# Reading the interface of a minibinder for TruD

The starting design is an 88-residue minibinder that rests helices 1 and 4 against the TRUD domain of tRNA pseudouridine synthase D from Photobacterium profundum.

Target sequence: GVPNYFGQQRFGHGGNNVIKARSWGNDEFRLRDKSKRSFYLSAARSWLFNMVLSTRIEQGSVNSLMVGDCLQNAGEDNCFLAESITEELQASIDKGLVNITAPLVGDNALPTAADAEAFELAIIANEPSLLKLICDNRMRHERRTLLLK

Starting design: NKREKSIEQLIEALNSKLEEAAEEGVISKEEMEKMKEEVKKNKEDKEFYKKFIAEAKKLLAKNKNKSKEVIRLISSIIFIAKILKQSV

Co-folded model of the target and the binder:
Amino acid sequence: GVPNYFGQQRFGHGGNNVIKARSWGNDEFRLRDKSKRSFYLSAARSWLFNMVLSTRIEQGSVNSLMVGDCLQNAGEDNCFLAESITEELQASIDKGLVNITAPLVGDNALPTAADAEAFELAIIANEPSLLKLICDNRMRHERRTLLLK
Amino acid sequence: NKREKSIEQLIEALNSKLEEAAEEGVISKEEMEKMKEEVKKNKEDKEFYKKFIAEAKKLLAKNKNKSKEVIRLISSIIFIAKILKQSV
């Protein structure tokens, strides 16, 4: 599988959309333009997803199950929780039958638990301005697979 | 410093949700003011956030039959508190 990154154009030249999203989250300017609001919110959520994906790649865990991962059966939208790590479940991930996900962060609770939740919370905590922006705008939590087939 | 500024930003997000909860009648205005004051006094205390999260989960259970918006609001309080706990 191929890492399911959001591409550079999502973030603007020099990452400007993320920079603006942080500034907006810090209340450094007011933004009423609906298109720009959508772009900056999308950049914020996409950036956080890319950071989670990058961190899993760096740790060698992009295809290795963590306790509490939010998993999706291939071709389905509903998630289920990895309550334990089993050889059968890891084999299903290795075969591409089950996909590990990462957050498109919203203002509501993560569906992950235990180690996976702690992992995601730590990365989100590095971006308080983006989180504040997401919460102020009541963005809905979504999941995206780490790998494309 | 950057860490202290980050914690203050997260507390601002948390306080905004507590204010919404009071406006929606999920907690009283008195409860909201007490919670905000306790967060301010204990802003870098991990054990405080642990207890705060436990109380917020009780609030969520108490309101399980309320609207999706109320449930989501309480869930947001828990989420931000978990991030604060992780940050301190």

Binder helix 1 lies along target P128 to K132. On helix 4, R72 reaches the target loops around D107 and R138, F79 and I83 cover a nonpolar patch that includes target L121, I124 and L131, and K82 pairs with target E117.

All structures, and all verdicts on whether binding strengthens, weakens or holds, are computed rather than measured. Each step builds on the best design so far and is compared with it.

## Step 1: R72K

Q: Binder R72 forms a salt bridge with target D107 and hydrogen bonds to the backbone of R138 and M139. What does lysine do here?

A: Predicted affinity holds steady, and the starting design stays. K72 keeps the salt bridge and the bond to target R138, loses M139 and meets N108, apparently an even trade.

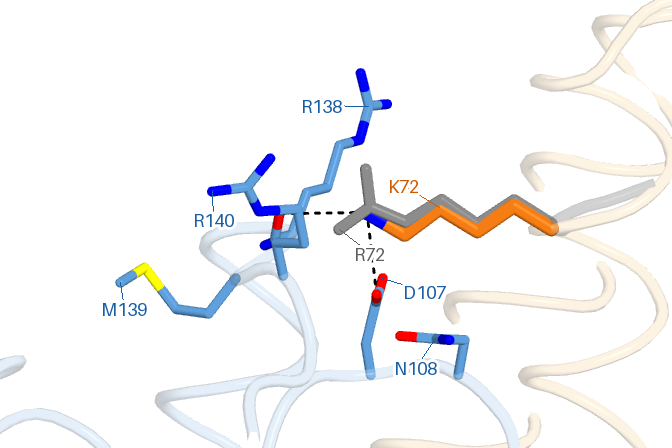
R72K, with the old side chain in gray, the new one in orange and target residues including D107, R138 and M139 in blue. The close-ups each come from a single predicted structure, whose polar contacts are dashed; only those that persist from model to model count as bonds in the text.

## Step 2: Q9F+I83V

Q: Binder Q9 hydrogen bonds to target N26 and S129, while I83 touches target L121, I124, A125 and L131. How do an aromatic ring and a smaller branched side chain fare?

A: The pair is computed to be favorable and is carried forward. F9 lies against target N26 and K132, and V83 gives up only L121. Either replacement might improve the fit, and their effects cannot be separated here.

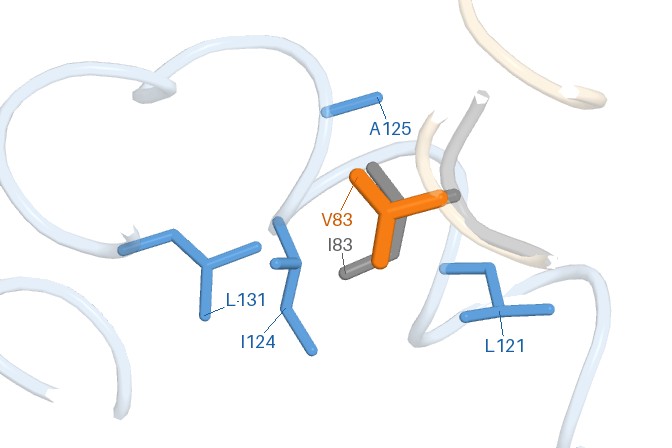
I83V beside target L121, I124, A125 and L131.

## Step 3: F9D

Q: On helix 1, binder F9 leans on target N26 and K132. What if it becomes a short, acidic aspartate?

A: The computed effect is neutral, so F9 stays. D9 only grazes target N26, S129 and K132, which suggests that the ring's packing is dispensable.

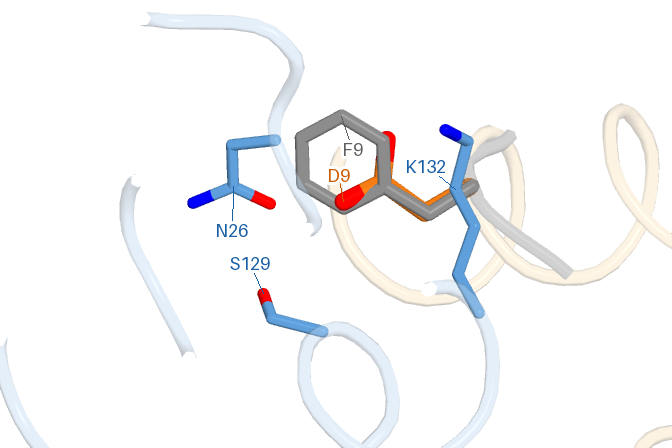
F9D near target N26, S129 and K132.

## Step 4: E69K+F79L

Q: Binder E69 has no lasting target contact, whereas F79 spreads across the target's D107 to L110 loop and reaches V105, L121, I124 and L131. What follows a charge reversal at 69 and a leucine at 79?

A: Predicted affinity falls, and the pair is dropped. L79 touches only target D107 and L131, and K69 sits near the positive target R138. Reduced packing, repulsion or both may be responsible.

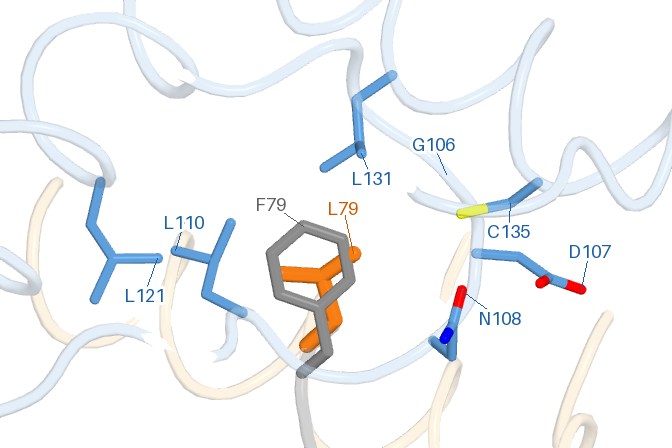
F79L among target residues including D107, L110, L121 and L131.

## Step 5: S6R+E69K

Q: Binder S6, on helix 1, touches target P128, and E69, on helix 4, has no regular partner. What happens when both become positively charged?

A: Predicted binding is about the same, and neither is kept. R6 adds hydrogen bonds to target N126 and the backbone of A125, while K69 stays unengaged. The new bonds may do little more than replace bonds to water.

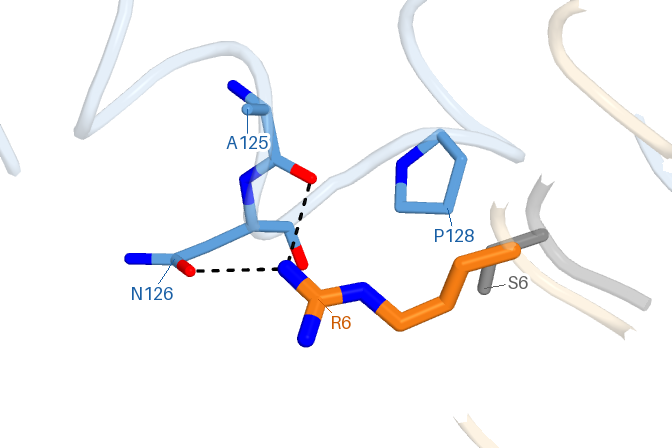
S6R with target A125, N126 and P128.

## Step 6: K34E+K82R

Q: Binder K34 sits on helix 2, outside the interface. K82 lies against target L121 and forms a salt bridge with E117. How does the design respond to reversing the first charge and carrying the second on arginine?

A: Predicted affinity falls sharply, so both lysines stay. R82 still contacts target E117 and L121, and E34 finds no partner. Binder E12 and K17 lose some packing, but the contacts do not explain so large a fall.

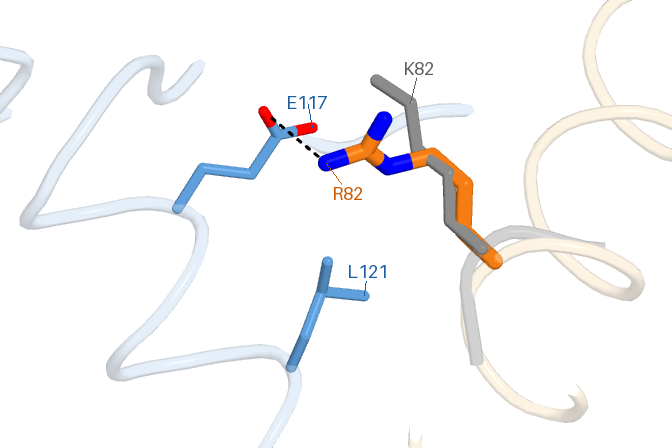
K82R beside target E117 and L121.

## Step 7: F79L+Q86F

Q: Binder F79 spans the target's D107 loop and nonpolar patch, and Q86, near the end of helix 4, meets target L121, A122 and A125. What comes of removing a ring at 79 and adding one at 86?

A: Predicted affinity rises, making this the best design so far. L79 touches target D107, N108 and L110, and F86 covers target A122 and A125. Small alanine side chains leave a shallow nonpolar surface that plausibly suits a ring, though neither replacement is tested alone.

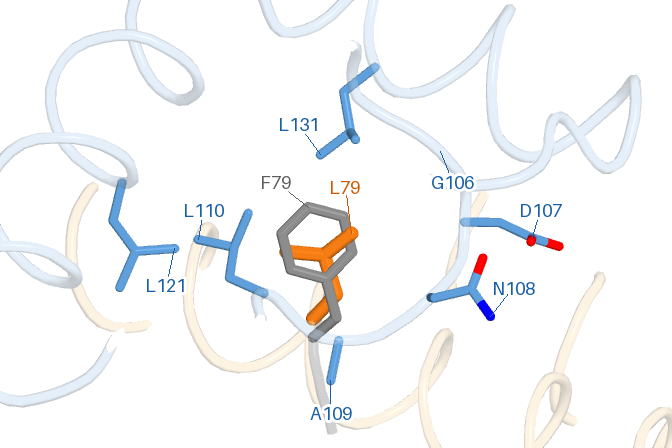
F79L with target residues including D107, N108, L110 and L131.

## Step 8: S6R+E69K

Q: Binder S6 still touches target P128, and E69 still lacks a stable contact. How does this pair behave with L79 and F86 in place?

A: Predicted affinity hardly moves, and the pair is set aside. R6 hydrogen bonds to target N126, but K69 presses against the like-charged target R138, and binder K17 loses its salt bridge to target D107. Gains and losses may cancel.

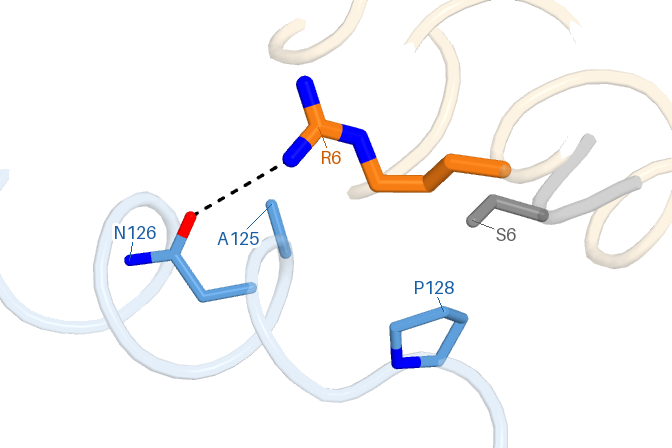
S6R near target A125, N126 and P128.

## Step 9: K82T+F86K

Q: Binder K82 pairs with target E117 and touches L121, while F86 covers target A122 and A125. What if 82 becomes threonine and 86 takes a lysine?

A: The combination is computed to be strongly unfavorable and is discarded. T82 keeps target L121 but loses the salt bridge, and K86 lies on target L121 and A122. Both the missing ion pair and a charge beside nonpolar residues are plausible costs.

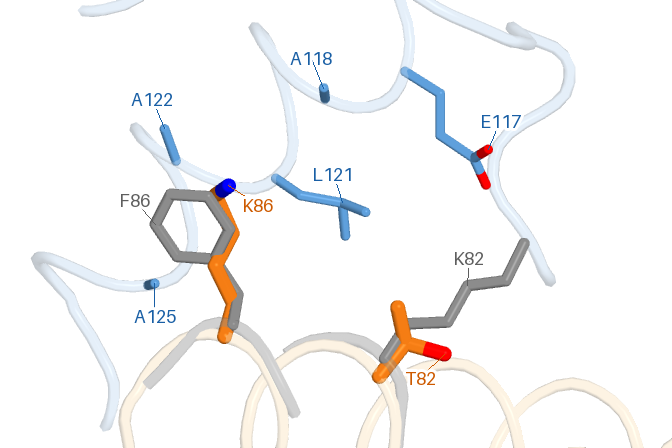
K82T+F86K facing target E117, L121, A122 and A125.

## Step 10: S6R+S76A

Q: Binder S6 meets target P128, and S76 sits against target D107, their backbones joined by a hydrogen bond. What results from enlarging one serine and removing the other's hydroxyl?

A: There is little change in predicted binding, and both serines remain. R6 touches only target P128. A76 preserves the contacts with target D107, probably because a bond between backbones needs no hydroxyl.

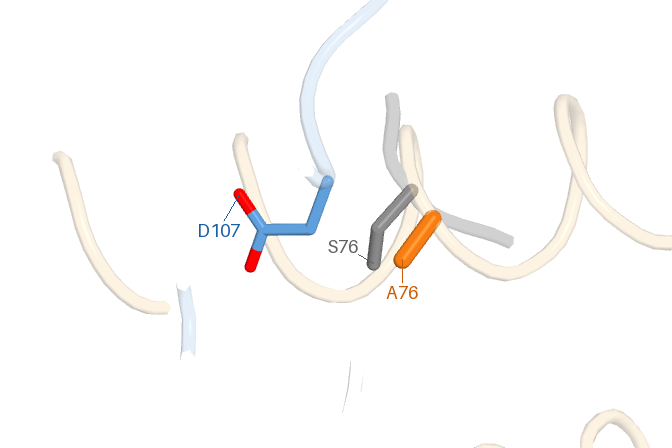
S76A next to target D107.

## Step 11: S6F+A13E

Q: On helix 1, binder S6 touches target P128 and A13 touches target K132. How do a ring and an acid fare in these places?

A: A large fall in predicted affinity rules the pair out. F6 rests on target A125 and P128, while E13 loses target K132 and lies near the acidic D136. Repulsion there is a likely cost, although the bulk of F6 could also contribute.

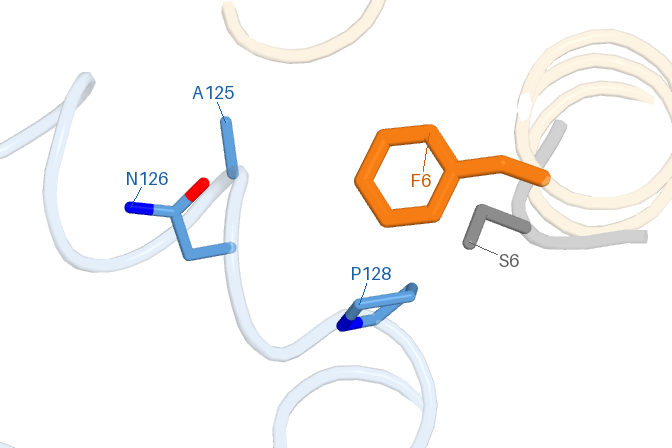
S6F beside target A125, N126 and P128.

## Step 12: V83Q+F86M

Q: Binder V83 sits on the nonpolar patch around target A125 and L131, and F86 lies over target A122 and A125. What do a polar glutamine and a flexible methionine bring?

A: Together they are computed to be highly unfavorable, and neither is retained. Q83 hydrogen bonds to the backbone of target L121 and A125, and M86 touches target L121 and A122. The bonds may not repay the cost of taking an amide out of water, and losing the ring may matter too.

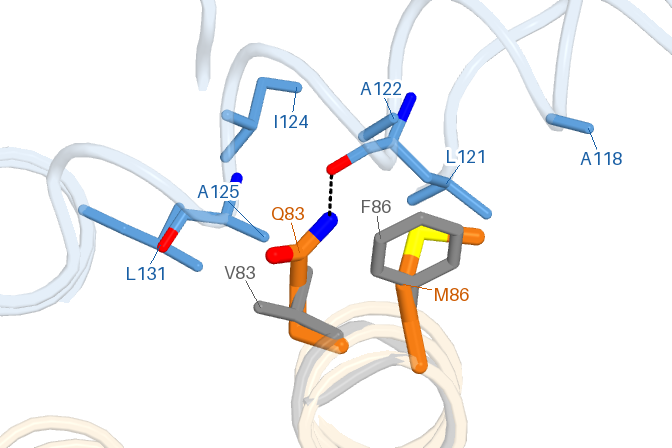
V83Q+F86M against target L121, A122, I124, A125 and L131.

## Step 13: S6R+S75E

Q: Binder S6 contacts target P128, and S75, on helix 4, contacts target loop residues N108 and A109. What happens when both become longer and charged?

A: Predicted affinity rises slightly, and both replacements are carried forward. R6 hydrogen bonds to target N126 and the backbone of A125, while E75 touches only target N108. Earlier pairs containing S6R are neutral, so E75 or the combination may matter, but the contacts offer no clear reason.

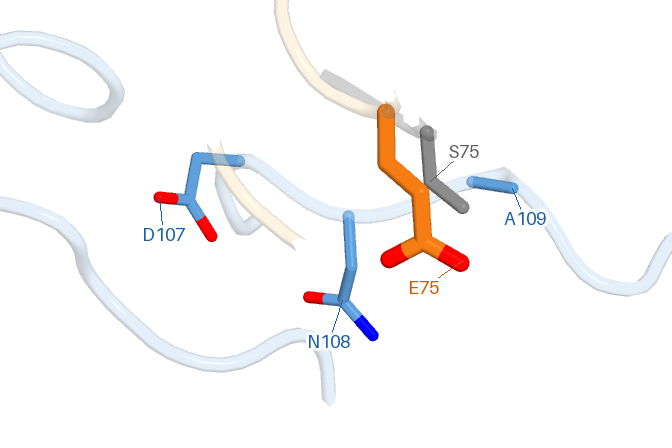
S75E alongside target D107, N108 and A109.

## Step 14: E37K+S76A

Q: Binder E37, on helix 2, makes no persistent contact, and S76 bonds through its backbone to target D107. Do lysine and alanine make a difference?

A: The pair is computed to be neutral and is not adopted. K37 stays off the interface and A76 keeps the backbone bond, again suggesting that the hydroxyl adds little.

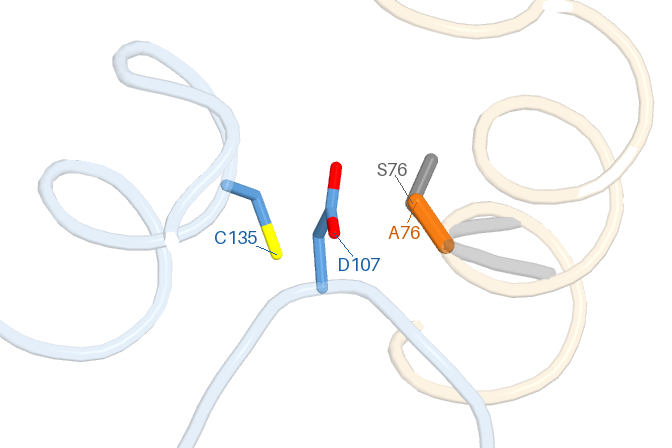
S76A with target D107 and C135.

## Step 15: S87L

Q: At the end of helix 4, binder S87 just brushes target A125. What does leucine do there?

A: This replacement is computed to be favorable and joins the best design so far. L87 settles against target A125, and binder F86 regains contact with that residue. The larger nonpolar side chain probably buries more of the target helix.

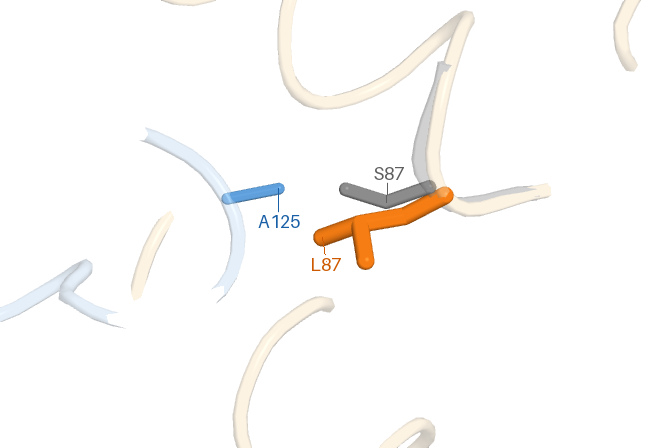
S87L next to target A125.

## Step 16: R72V

Q: Binder R72 pairs with target D107, lies against R140 and bonds to the backbone of R138 and M139. How does a short, nonpolar valine fare?

A: Predicted affinity falls steeply, and R72 stays. The binder cannot be placed reliably on the target, so no contacts explain the result. Valine may be a poor match for these polar loops, or its branching may disturb helix 4.

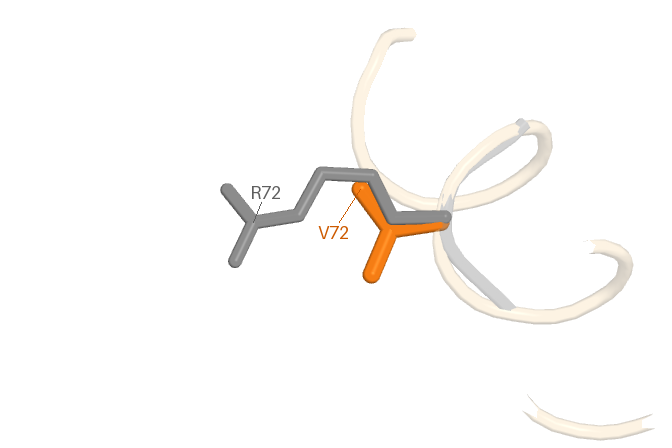
R72V, with the old binder overlaid on the new pose and no target residue near enough to draw.

## Step 17: R72E

Q: Binder R72 holds the same contacts with target D107 and R138 to R140. What if its charge is reversed?

A: Predicted affinity is essentially unchanged, and arginine is retained. E72 loses the salt bridge and backbone bonds and sits near the like-charged target D107. The contacts do not account for this tolerance, but arginine, lysine and glutamate are all long, polar and comfortable in helices, which may matter more than the sign of the charge.

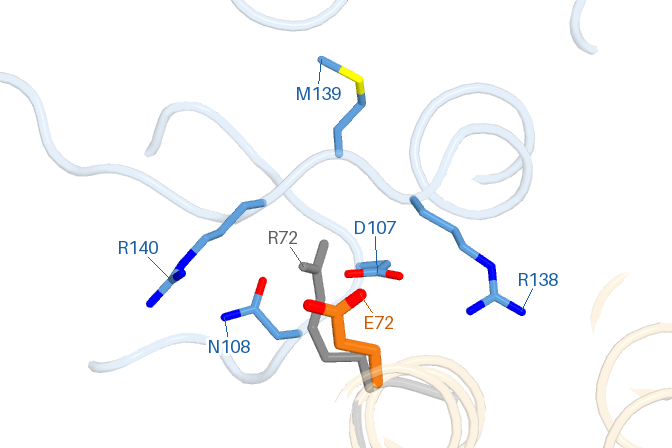
R72E near target D107, N108, R138, M139 and R140.

## Step 18: E69Q+V83W

Q: Binder E69 skims target R138, and V83 nestles against target A125 and L131. What follows a neutral amide at 69 and tryptophan at 83?

A: The pair is computed to be very unfavorable and is rejected. The modelled placement is too uncertain to read contacts from. Tryptophan may be too large for the space valine occupies, though a contribution from E69Q cannot be excluded.

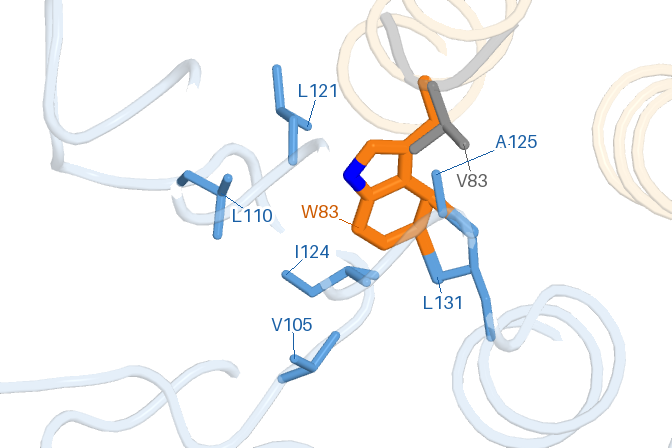
V83W among target residues including L121, I124, A125 and L131.

## The resulting design

The best design overall comes from step 15 and carries S6R+Q9F+S75E+F79L+I83V+Q86F+S87L. Its predicted binding is far better than that of the start, and its interface is modelled with confidence.

Final sequence: NKREKRIEFLIEALNSKLEEAAEEGVISKEEMEKMKEEVKKNKEDKEFYKKFIAEAKKLLAKNKNKSKEVIRLIESIILIAKVLKFLV

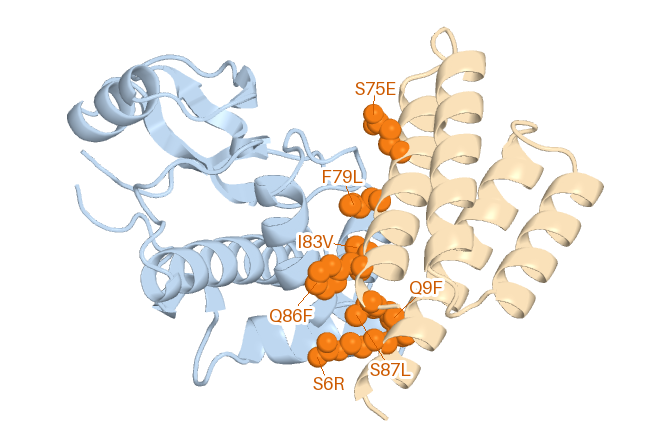
The whole final complex, with the target in pale blue, the binder in pale orange and side chains that differ from the start as orange spheres.

## What this target wants from a binder

The predictions favor a nonpolar stripe along binder helix 4: L79 on target L110 and L131, a compact V83 on A125 and L131, F86 over A122 and A125, and L87 on A125. Only the gain from L87 is isolated by a single replacement.

Around that stripe, they favor keeping binder K82 opposite target E117 and a long, charged residue at 72. Serine or alanine serves at 76, where the backbone makes the bond, and glutamate is accepted at 75. Helix 1 tolerates serine or arginine at 6 and phenylalanine or aspartate at 9, with a small alanine at 13 against target K132.

The predictions argue directly against valine at binder position 72. Evidence from paired replacements also cautions against glutamine or tryptophan at 83, lysine or methionine at 86, arginine or threonine at 82, and an acid at 13 near target D136 combined with a ring at 6.